# Substitutions in an antibody Fv against Csx16

The surface this antibody Fv covers on the CRISPR-associated protein Csx16 is made of strands, their neighbouring loops and the end of a helix. It offers a hydrophobic patch of isoleucine, tyrosine and proline side chains, next to a more polar area with an aspartate and a lysine. Every structure and binding outcome here is computed, not measured.

Target sequence: MTTWFVSRHIGAIEWIKQQPIHIDRFVEHLNVANIQADDIVIGTLPIHLAAEVCQKGAKFYFLSVNVARYQRGTELTCEQLVEQGCSLQPFYIEKL

Starting Fv: VH: QITLKESGPTLVKPTQTLTLTCTFSGFPLNTAVEGVSWIRQPPGKALEWLASINGKDEKYYNPSLKSRLTVTKDTSKNQVVLTMTNMDPVDTATYYCARRHRHRLDYWGQGTLVTVSS VL: DIQMTQSPSSLSTSVGDRVTITCRASQDVLAFLAWYQQKPGKAPKLLIYDATSLESGVASRFSGSGSGTDFTFTISSLQPEDVATYFCQQYVGFPYTFGQGTKLEIK

Numbering is sequential along each chain. At the start, light-chain CDR-L1 covers target Ile21, Ile40, Tyr61 and Pro90, while CDR-L3 meets target Asp38 and Lys59. The heavy-chain loops follow the target from Gln55 to Lys59 and also reach its Asp38 and Tyr92. Each design is made from, and compared with, the best so far, called the parent.

1. The variant with lysine in place of heavy-chain Arg102 is predicted to bind about as well as the parent. Either side chain at this CDR-H3 position lies against target Tyr92, which heavy-chain Val33 now touches too. Lysine keeps the positive charge and a long aliphatic stem, apparently enough to stand in for arginine. The parent is unchanged.

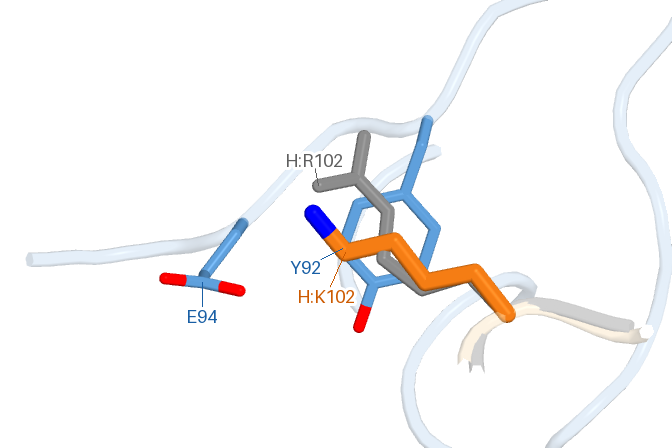
Lysine in place of heavy-chain Arg102 near target Tyr92 and Glu94, with the old side chain gray, the new one orange and target residues blue. These views use one predicted model apiece and draw its polar contacts as dashes; a bond that most other predictions lack is treated as absent in the text.

2. For this binder, leucine in place of heavy-chain Val33 hinders predicted binding. The valine, in CDR-H1, rests against Gln55 of the target helix, whereas the leucine variant cannot be placed reliably. The longer side chain may fit less easily, but there are no dependable contacts to confirm that. Valine stays.

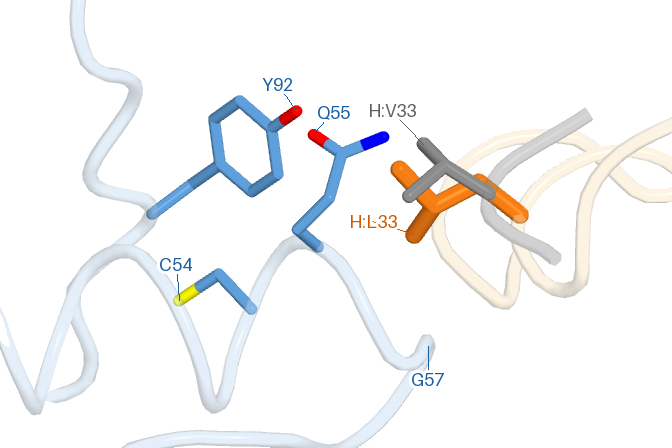
Leucine in place of heavy-chain Val33, with target Cys54, Gln55, Gly57 and Tyr92.

3. With arginine in place of light-chain Tyr91 and proline in place of light-chain Phe94, predicted binding is greatly diminished. In the parent's CDR-L3, Tyr91 hydrogen-bonds through its backbone to target Lys59, and Phe94 leans on target Asp38. The variant's placement is uncertain. Arginine might repel the lysine and proline might reshape the loop, but their effects cannot be separated. Neither is kept.

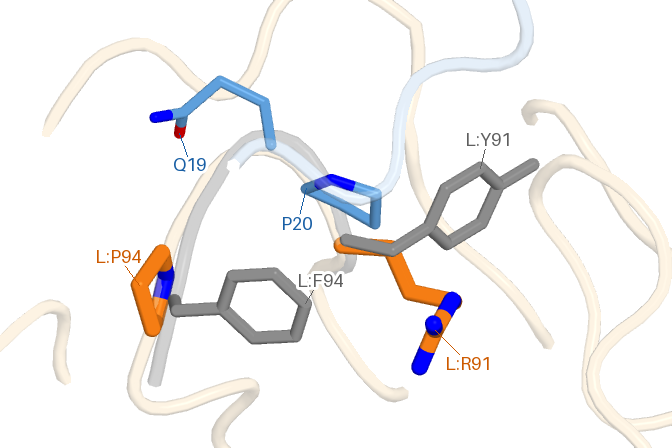
Arginine and proline in place of light-chain Tyr91 and Phe94, with the parent superimposed on the variant's pose and target Gln19 and Pro20 drawn.

4. Predicted binding goes up with aspartate in place of heavy-chain Glu58. This CDR-H2 residue only grazes target Ala37 before and after, and the substitution removes a methylene while keeping the charge. Heavy-chain Val33 gains contact with target Tyr92, but it also did so in design 1 without benefit, so the contacts do not really explain the improvement. This design becomes the parent.

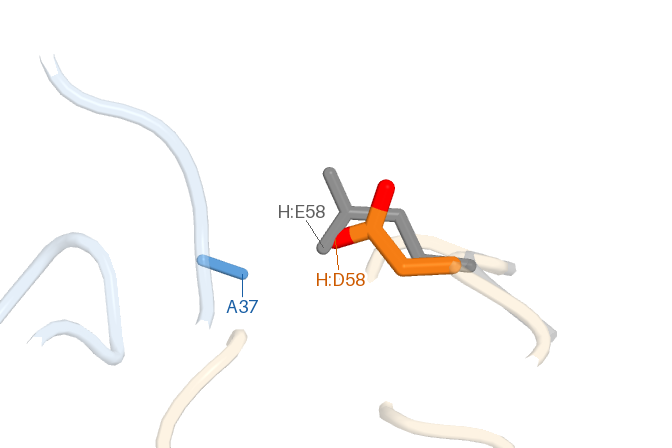
Aspartate in place of heavy-chain Glu58, beside target Ala37.

5. The binder takes isoleucine in place of light-chain Leu30, and its modelled grip is greatly loosened. The leucine nestles among target Ile21, Ile40 and Tyr61; with isoleucine, no trustworthy arrangement of the complex emerges. Size and hydrophobicity hardly change, which points to shape: a branch next to the backbone may suit this patch or CDR-L1 poorly. Leucine stays.

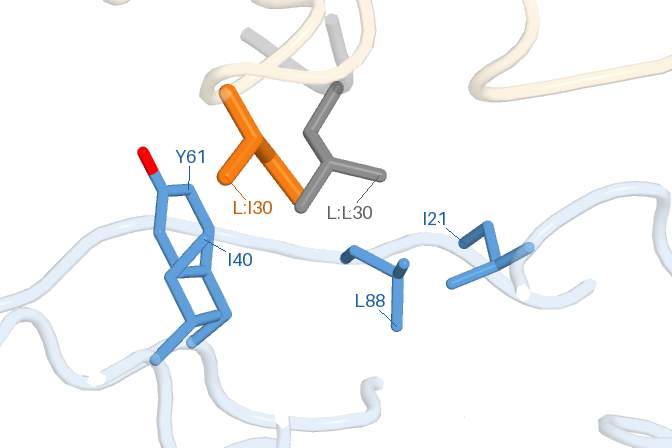
Isoleucine in place of light-chain Leu30, with target Ile21, Ile40, Tyr61 and Leu88.

6. The variant with glutamate in place of light-chain Asp50 is predicted to be a weaker binder than the parent. Both acids sit against target Pro90 from CDR-L2, so the contacts give no clear reason. Possibly the extra length pushes the carboxylate toward a nonpolar surface that offers it no partner. Aspartate is retained.

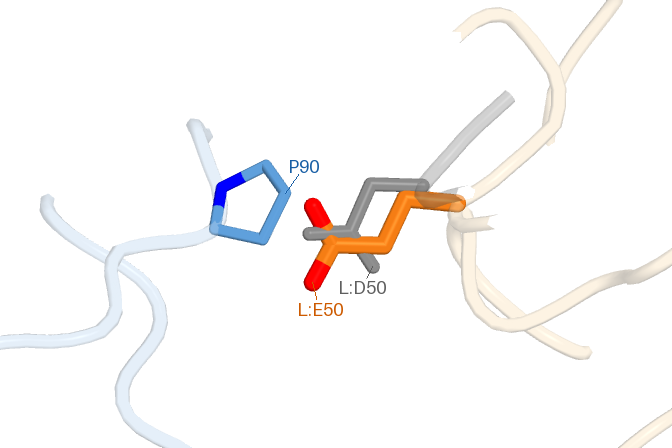
Glutamate in place of light-chain Asp50, beside target Pro90.

7. Glutamate in place of heavy-chain Arg102 severely hinders predicted binding. In the current parent, the arginine lies against target Tyr92 and forms a salt bridge with target Glu94. The variant cannot be positioned with confidence, but reversing the charge would be expected to turn that attraction into repulsion. Arginine stays.

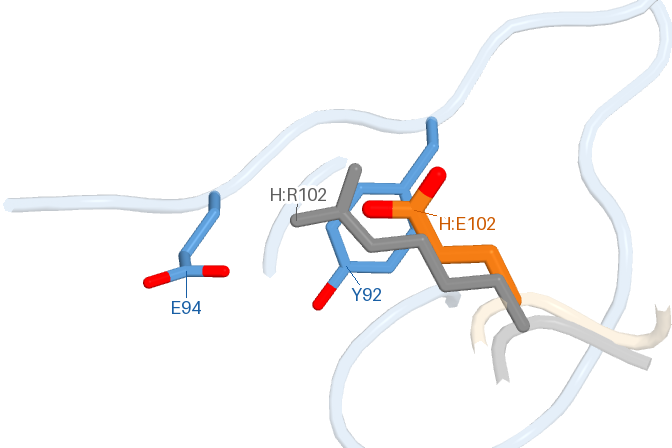
Glutamate in place of heavy-chain Arg102, with target Tyr92 and Glu94.

8. With valine in place of light-chain Ala31, predicted binding is diminished. In this parent the CDR-L1 alanine touches target Pro90, and valine reaches target Tyr61 as well. Added contact need not mean a better fit: the loop probably lies so close to the target that a methyl group is all it comfortably holds. Alanine is kept.

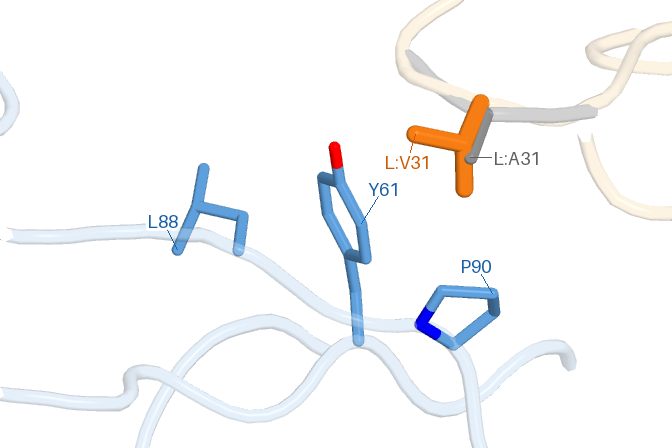
Valine in place of light-chain Ala31, with target Tyr61, Leu88 and Pro90.

9. Computed binding goes down sharply with leucine in place of light-chain Ala31. Leucine keeps the contact with target Pro90, presses against target Tyr61 and makes a backbone hydrogen bond to it, while light-chain Asp28 picks up target Pro20. The penalty nevertheless grows from valine to leucine, which supports the idea that room is limited here. The parent stands.

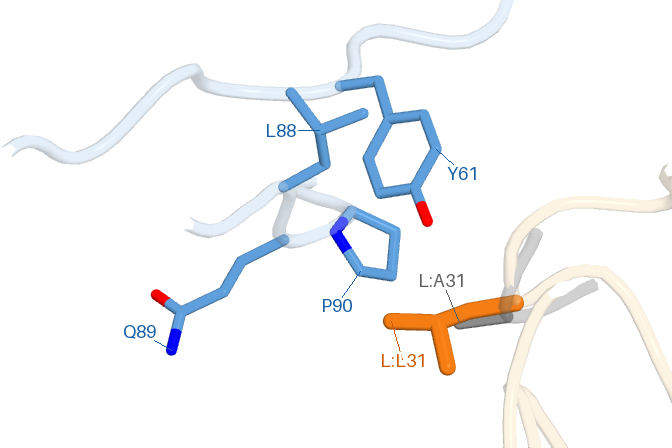
Leucine in place of light-chain Ala31, with target Tyr61, Leu88, Gln89 and Pro90.

10. The binder receives tyrosine in place of heavy-chain Arg102 and valine in place of light-chain Ala31, and its predicted hold is much loosened. The tyrosine touches target Cys54 and Tyr92 but gives up the salt bridge to target Glu94, and the valine again adds target Tyr61. Target Tyr92 loses heavy-chain Val33 and gains packing and a hydrogen bond from light-chain Asp50. Valine was already unfavorable alone, and the lost charge pair may add to the cost. Neither is carried forward.

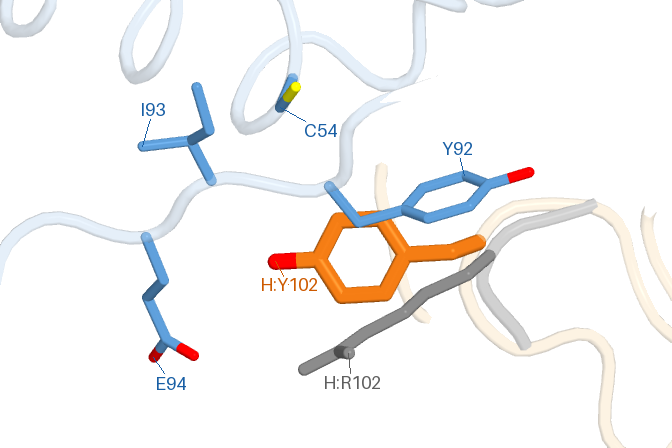
Tyrosine in place of heavy-chain Arg102, with target Cys54, Tyr92, Ile93 and Glu94.

11. The variant with arginine in place of heavy-chain Tyr60 is predicted to be a stronger binder. The CDR-H2 tyrosine hydrogen-bonds to target Asp38; arginine makes a salt bridge there and also hydrogen-bonds to the backbone of target Ala37. Elsewhere, light-chain Phe32 gains contact with target Tyr61. The guanidinium group probably suits this loop because it can engage a carboxylate and a backbone carbonyl together. This becomes the parent.

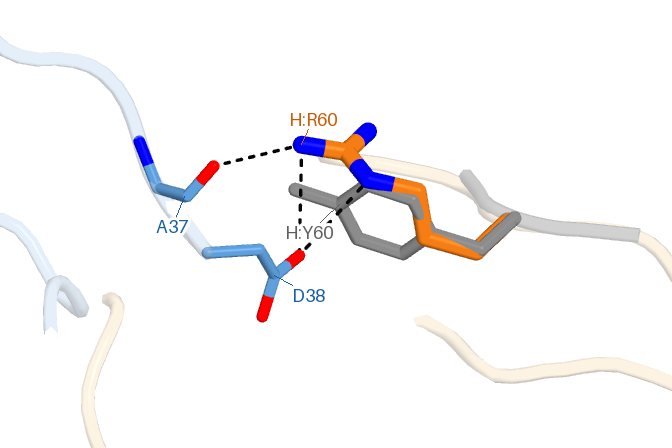
Arginine in place of heavy-chain Tyr60, with target Ala37 and Asp38.

12. For the new parent, glutamate in place of heavy-chain Arg102 again severely hinders predicted binding. This time the contacts can be read: glutamate still rests on target Tyr92, but the salt bridge to target Glu94 is gone. With the packing preserved, charge is the likelier cause. Arginine is retained.

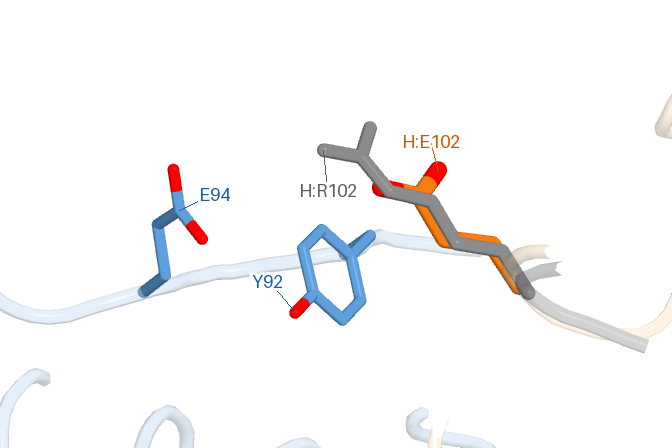
Glutamate in place of heavy-chain Arg102, near target Tyr92 and Glu94.

13. With lysine in place of heavy-chain Arg102 and aspartate in place of light-chain Val92, modelled binding is diminished. Lysine keeps target Tyr92 but not the bridge to target Glu94. The aspartate in CDR-L3, like valine, only brushes target Met1, Ile40 and Lys59. Light-chain Phe32 leaves target Pro90, and heavy-chain Arg100 is no longer near the like charge of target Lys59. Lysine alone was neutral in an earlier parent, which casts suspicion on the aspartate without isolating it. Both are dropped.

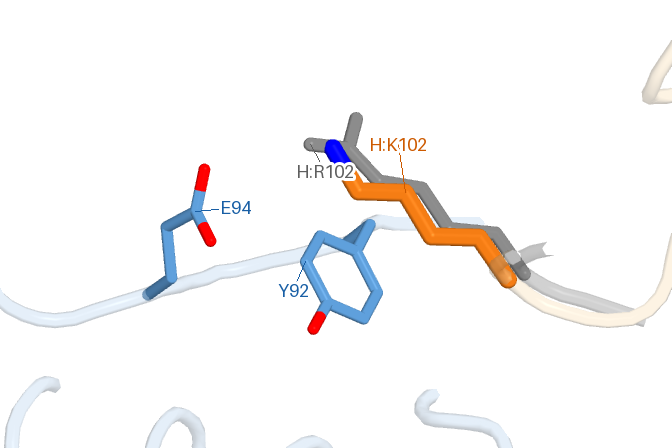
Lysine in place of heavy-chain Arg102, with target Tyr92 and Glu94.

14. Predicted binding stays about level with leucine in place of heavy-chain Val33 and tyrosine in place of light-chain Asp28. Leucine keeps valine's contacts with target Gln55 and Tyr92, and the CDR-L1 tyrosine extends from target Pro20 to Ile21. However, heavy-chain Ala32 loses target Lys56, and heavy-chain His103 loses its hydrogen bond to the backbone of target Ala58. Gains and losses may cancel, and the parent is unchanged.

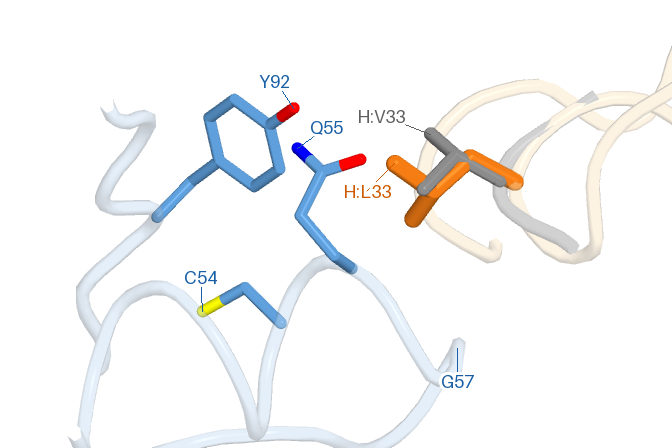
Leucine in place of heavy-chain Val33, near target Cys54, Gln55, Gly57 and Tyr92.

15. The binder is altered with phenylalanine in place of light-chain Leu30 and lysine in place of light-chain Tyr91, and its computed grip is loosened. Phenylalanine keeps target Ile21 and Tyr61 and adds Ile42, while lysine preserves the backbone hydrogen bond to target Lys59. The ring may crowd the patch, or the new charge may sit poorly near that target lysine; this design cannot say which. Neither is kept.

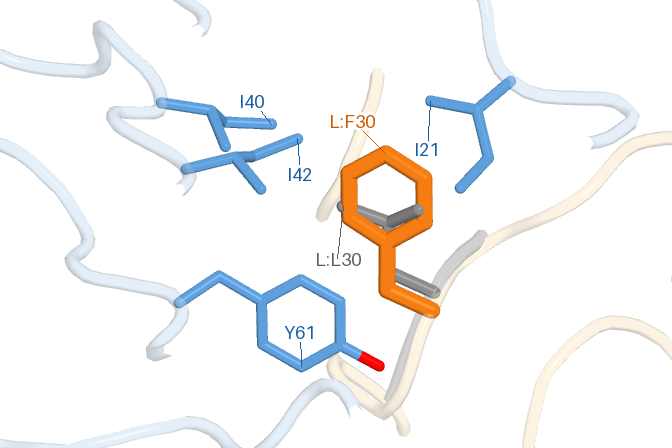
Phenylalanine in place of light-chain Leu30, with target Ile21, Ile40, Ile42 and Tyr61.

16. The variant with threonine in place of light-chain Val92 and glutamate in place of light-chain Tyr96 is predicted to bind more strongly. In CDR-L3, threonine skims target Ile40 and Lys59 as valine did, but not Met1. The tyrosine grazed target Asp38 and Lys59, whereas glutamate has no persistent target partner. Heavy-chain Arg60 gains target Met1, while hydrogen bonds from heavy-chain His103 to target Ala58 and from light-chain Ala31 to target Tyr61 disappear. These contacts do not explain the gain, though longer-range attraction between glutamate and target Lys59 is conceivable. Both substitutions pass into the parent.

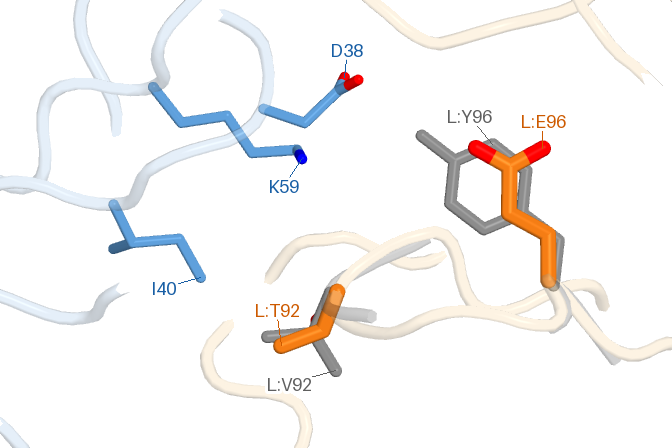
Threonine and glutamate in place of light-chain Val92 and Tyr96, with target Asp38, Ile40 and Lys59.

17. For this binder, isoleucine in place of heavy-chain Val33 is essentially neutral for predicted binding. Both residues lie against target Gln55 and Tyr92. Isoleucine keeps valine's branching near the backbone, and its extra carbon seems to be accommodated without adding anything useful. Valine stays.

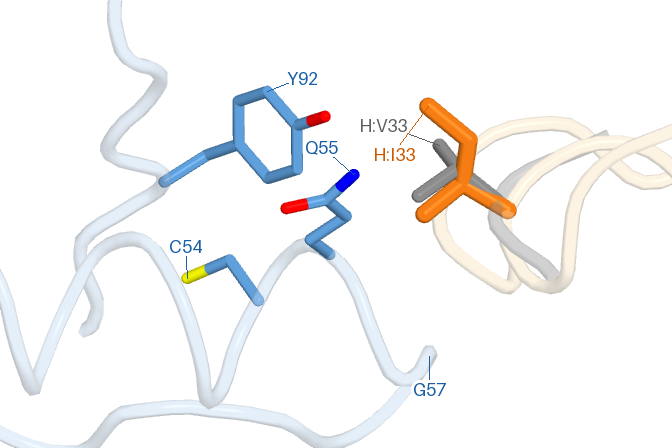
Isoleucine in place of heavy-chain Val33, with target Cys54, Gln55, Gly57 and Tyr92.

The best overall is design 16, which carries heavy-chain Asp58 and Arg60 with light-chain Thr92 and Glu96. It is predicted to bind far better than the starting Fv, and its interface is modelled with confidence.

Final Fv: VH: QITLKESGPTLVKPTQTLTLTCTFSGFPLNTAVEGVSWIRQPPGKALEWLASINGKDDKRYNPSLKSRLTVTKDTSKNQVVLTMTNMDPVDTATYYCARRHRHRLDYWGQGTLVTVSS VL: DIQMTQSPSSLSTSVGDRVTITCRASQDVLAFLAWYQQKPGKAPKLLIYDATSLESGVASRFSGSGSGTDFTFTISSLQPEDVATYFCQQYTGFPETFGQGTKLEIK

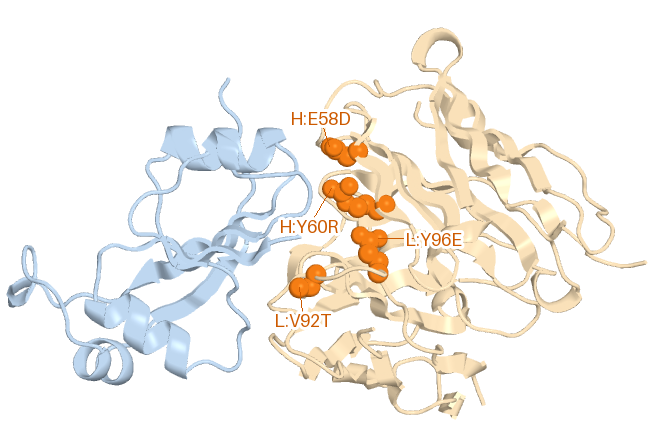
The whole final complex, with the target pale blue, the binder pale orange and side chains that differ from the start as orange spheres.

On the polar side of this site, the predictions favor positive side chains facing the target's acids. Heavy-chain Arg60 and Arg100 both pair with target Asp38. Heavy-chain position 102 prefers a long basic residue on target Tyr92 and near Glu94, although that salt bridge comes and goes and is absent from the final model. Heavy-chain His103, never varied, covers target Gly57 to Lys59, and valine or isoleucine serves at heavy-chain position 33.

On the hydrophobic side, the predictions favor fit over bulk: leucine at light-chain position 30 against target Ile21, Ile40 and Tyr61, and the small light-chain Ala31 and Asp50 against target Pro90, with the ring of light-chain Phe32 alongside. At the margins they prefer aspartate at heavy-chain position 58, and light-chain Thr92 and Glu96 as a pair. They argue against an acid at heavy-chain position 102, isoleucine at light-chain position 30, larger residues at light-chain positions 31 and 50, and arginine and proline together in place of light-chain Tyr91 and Phe94.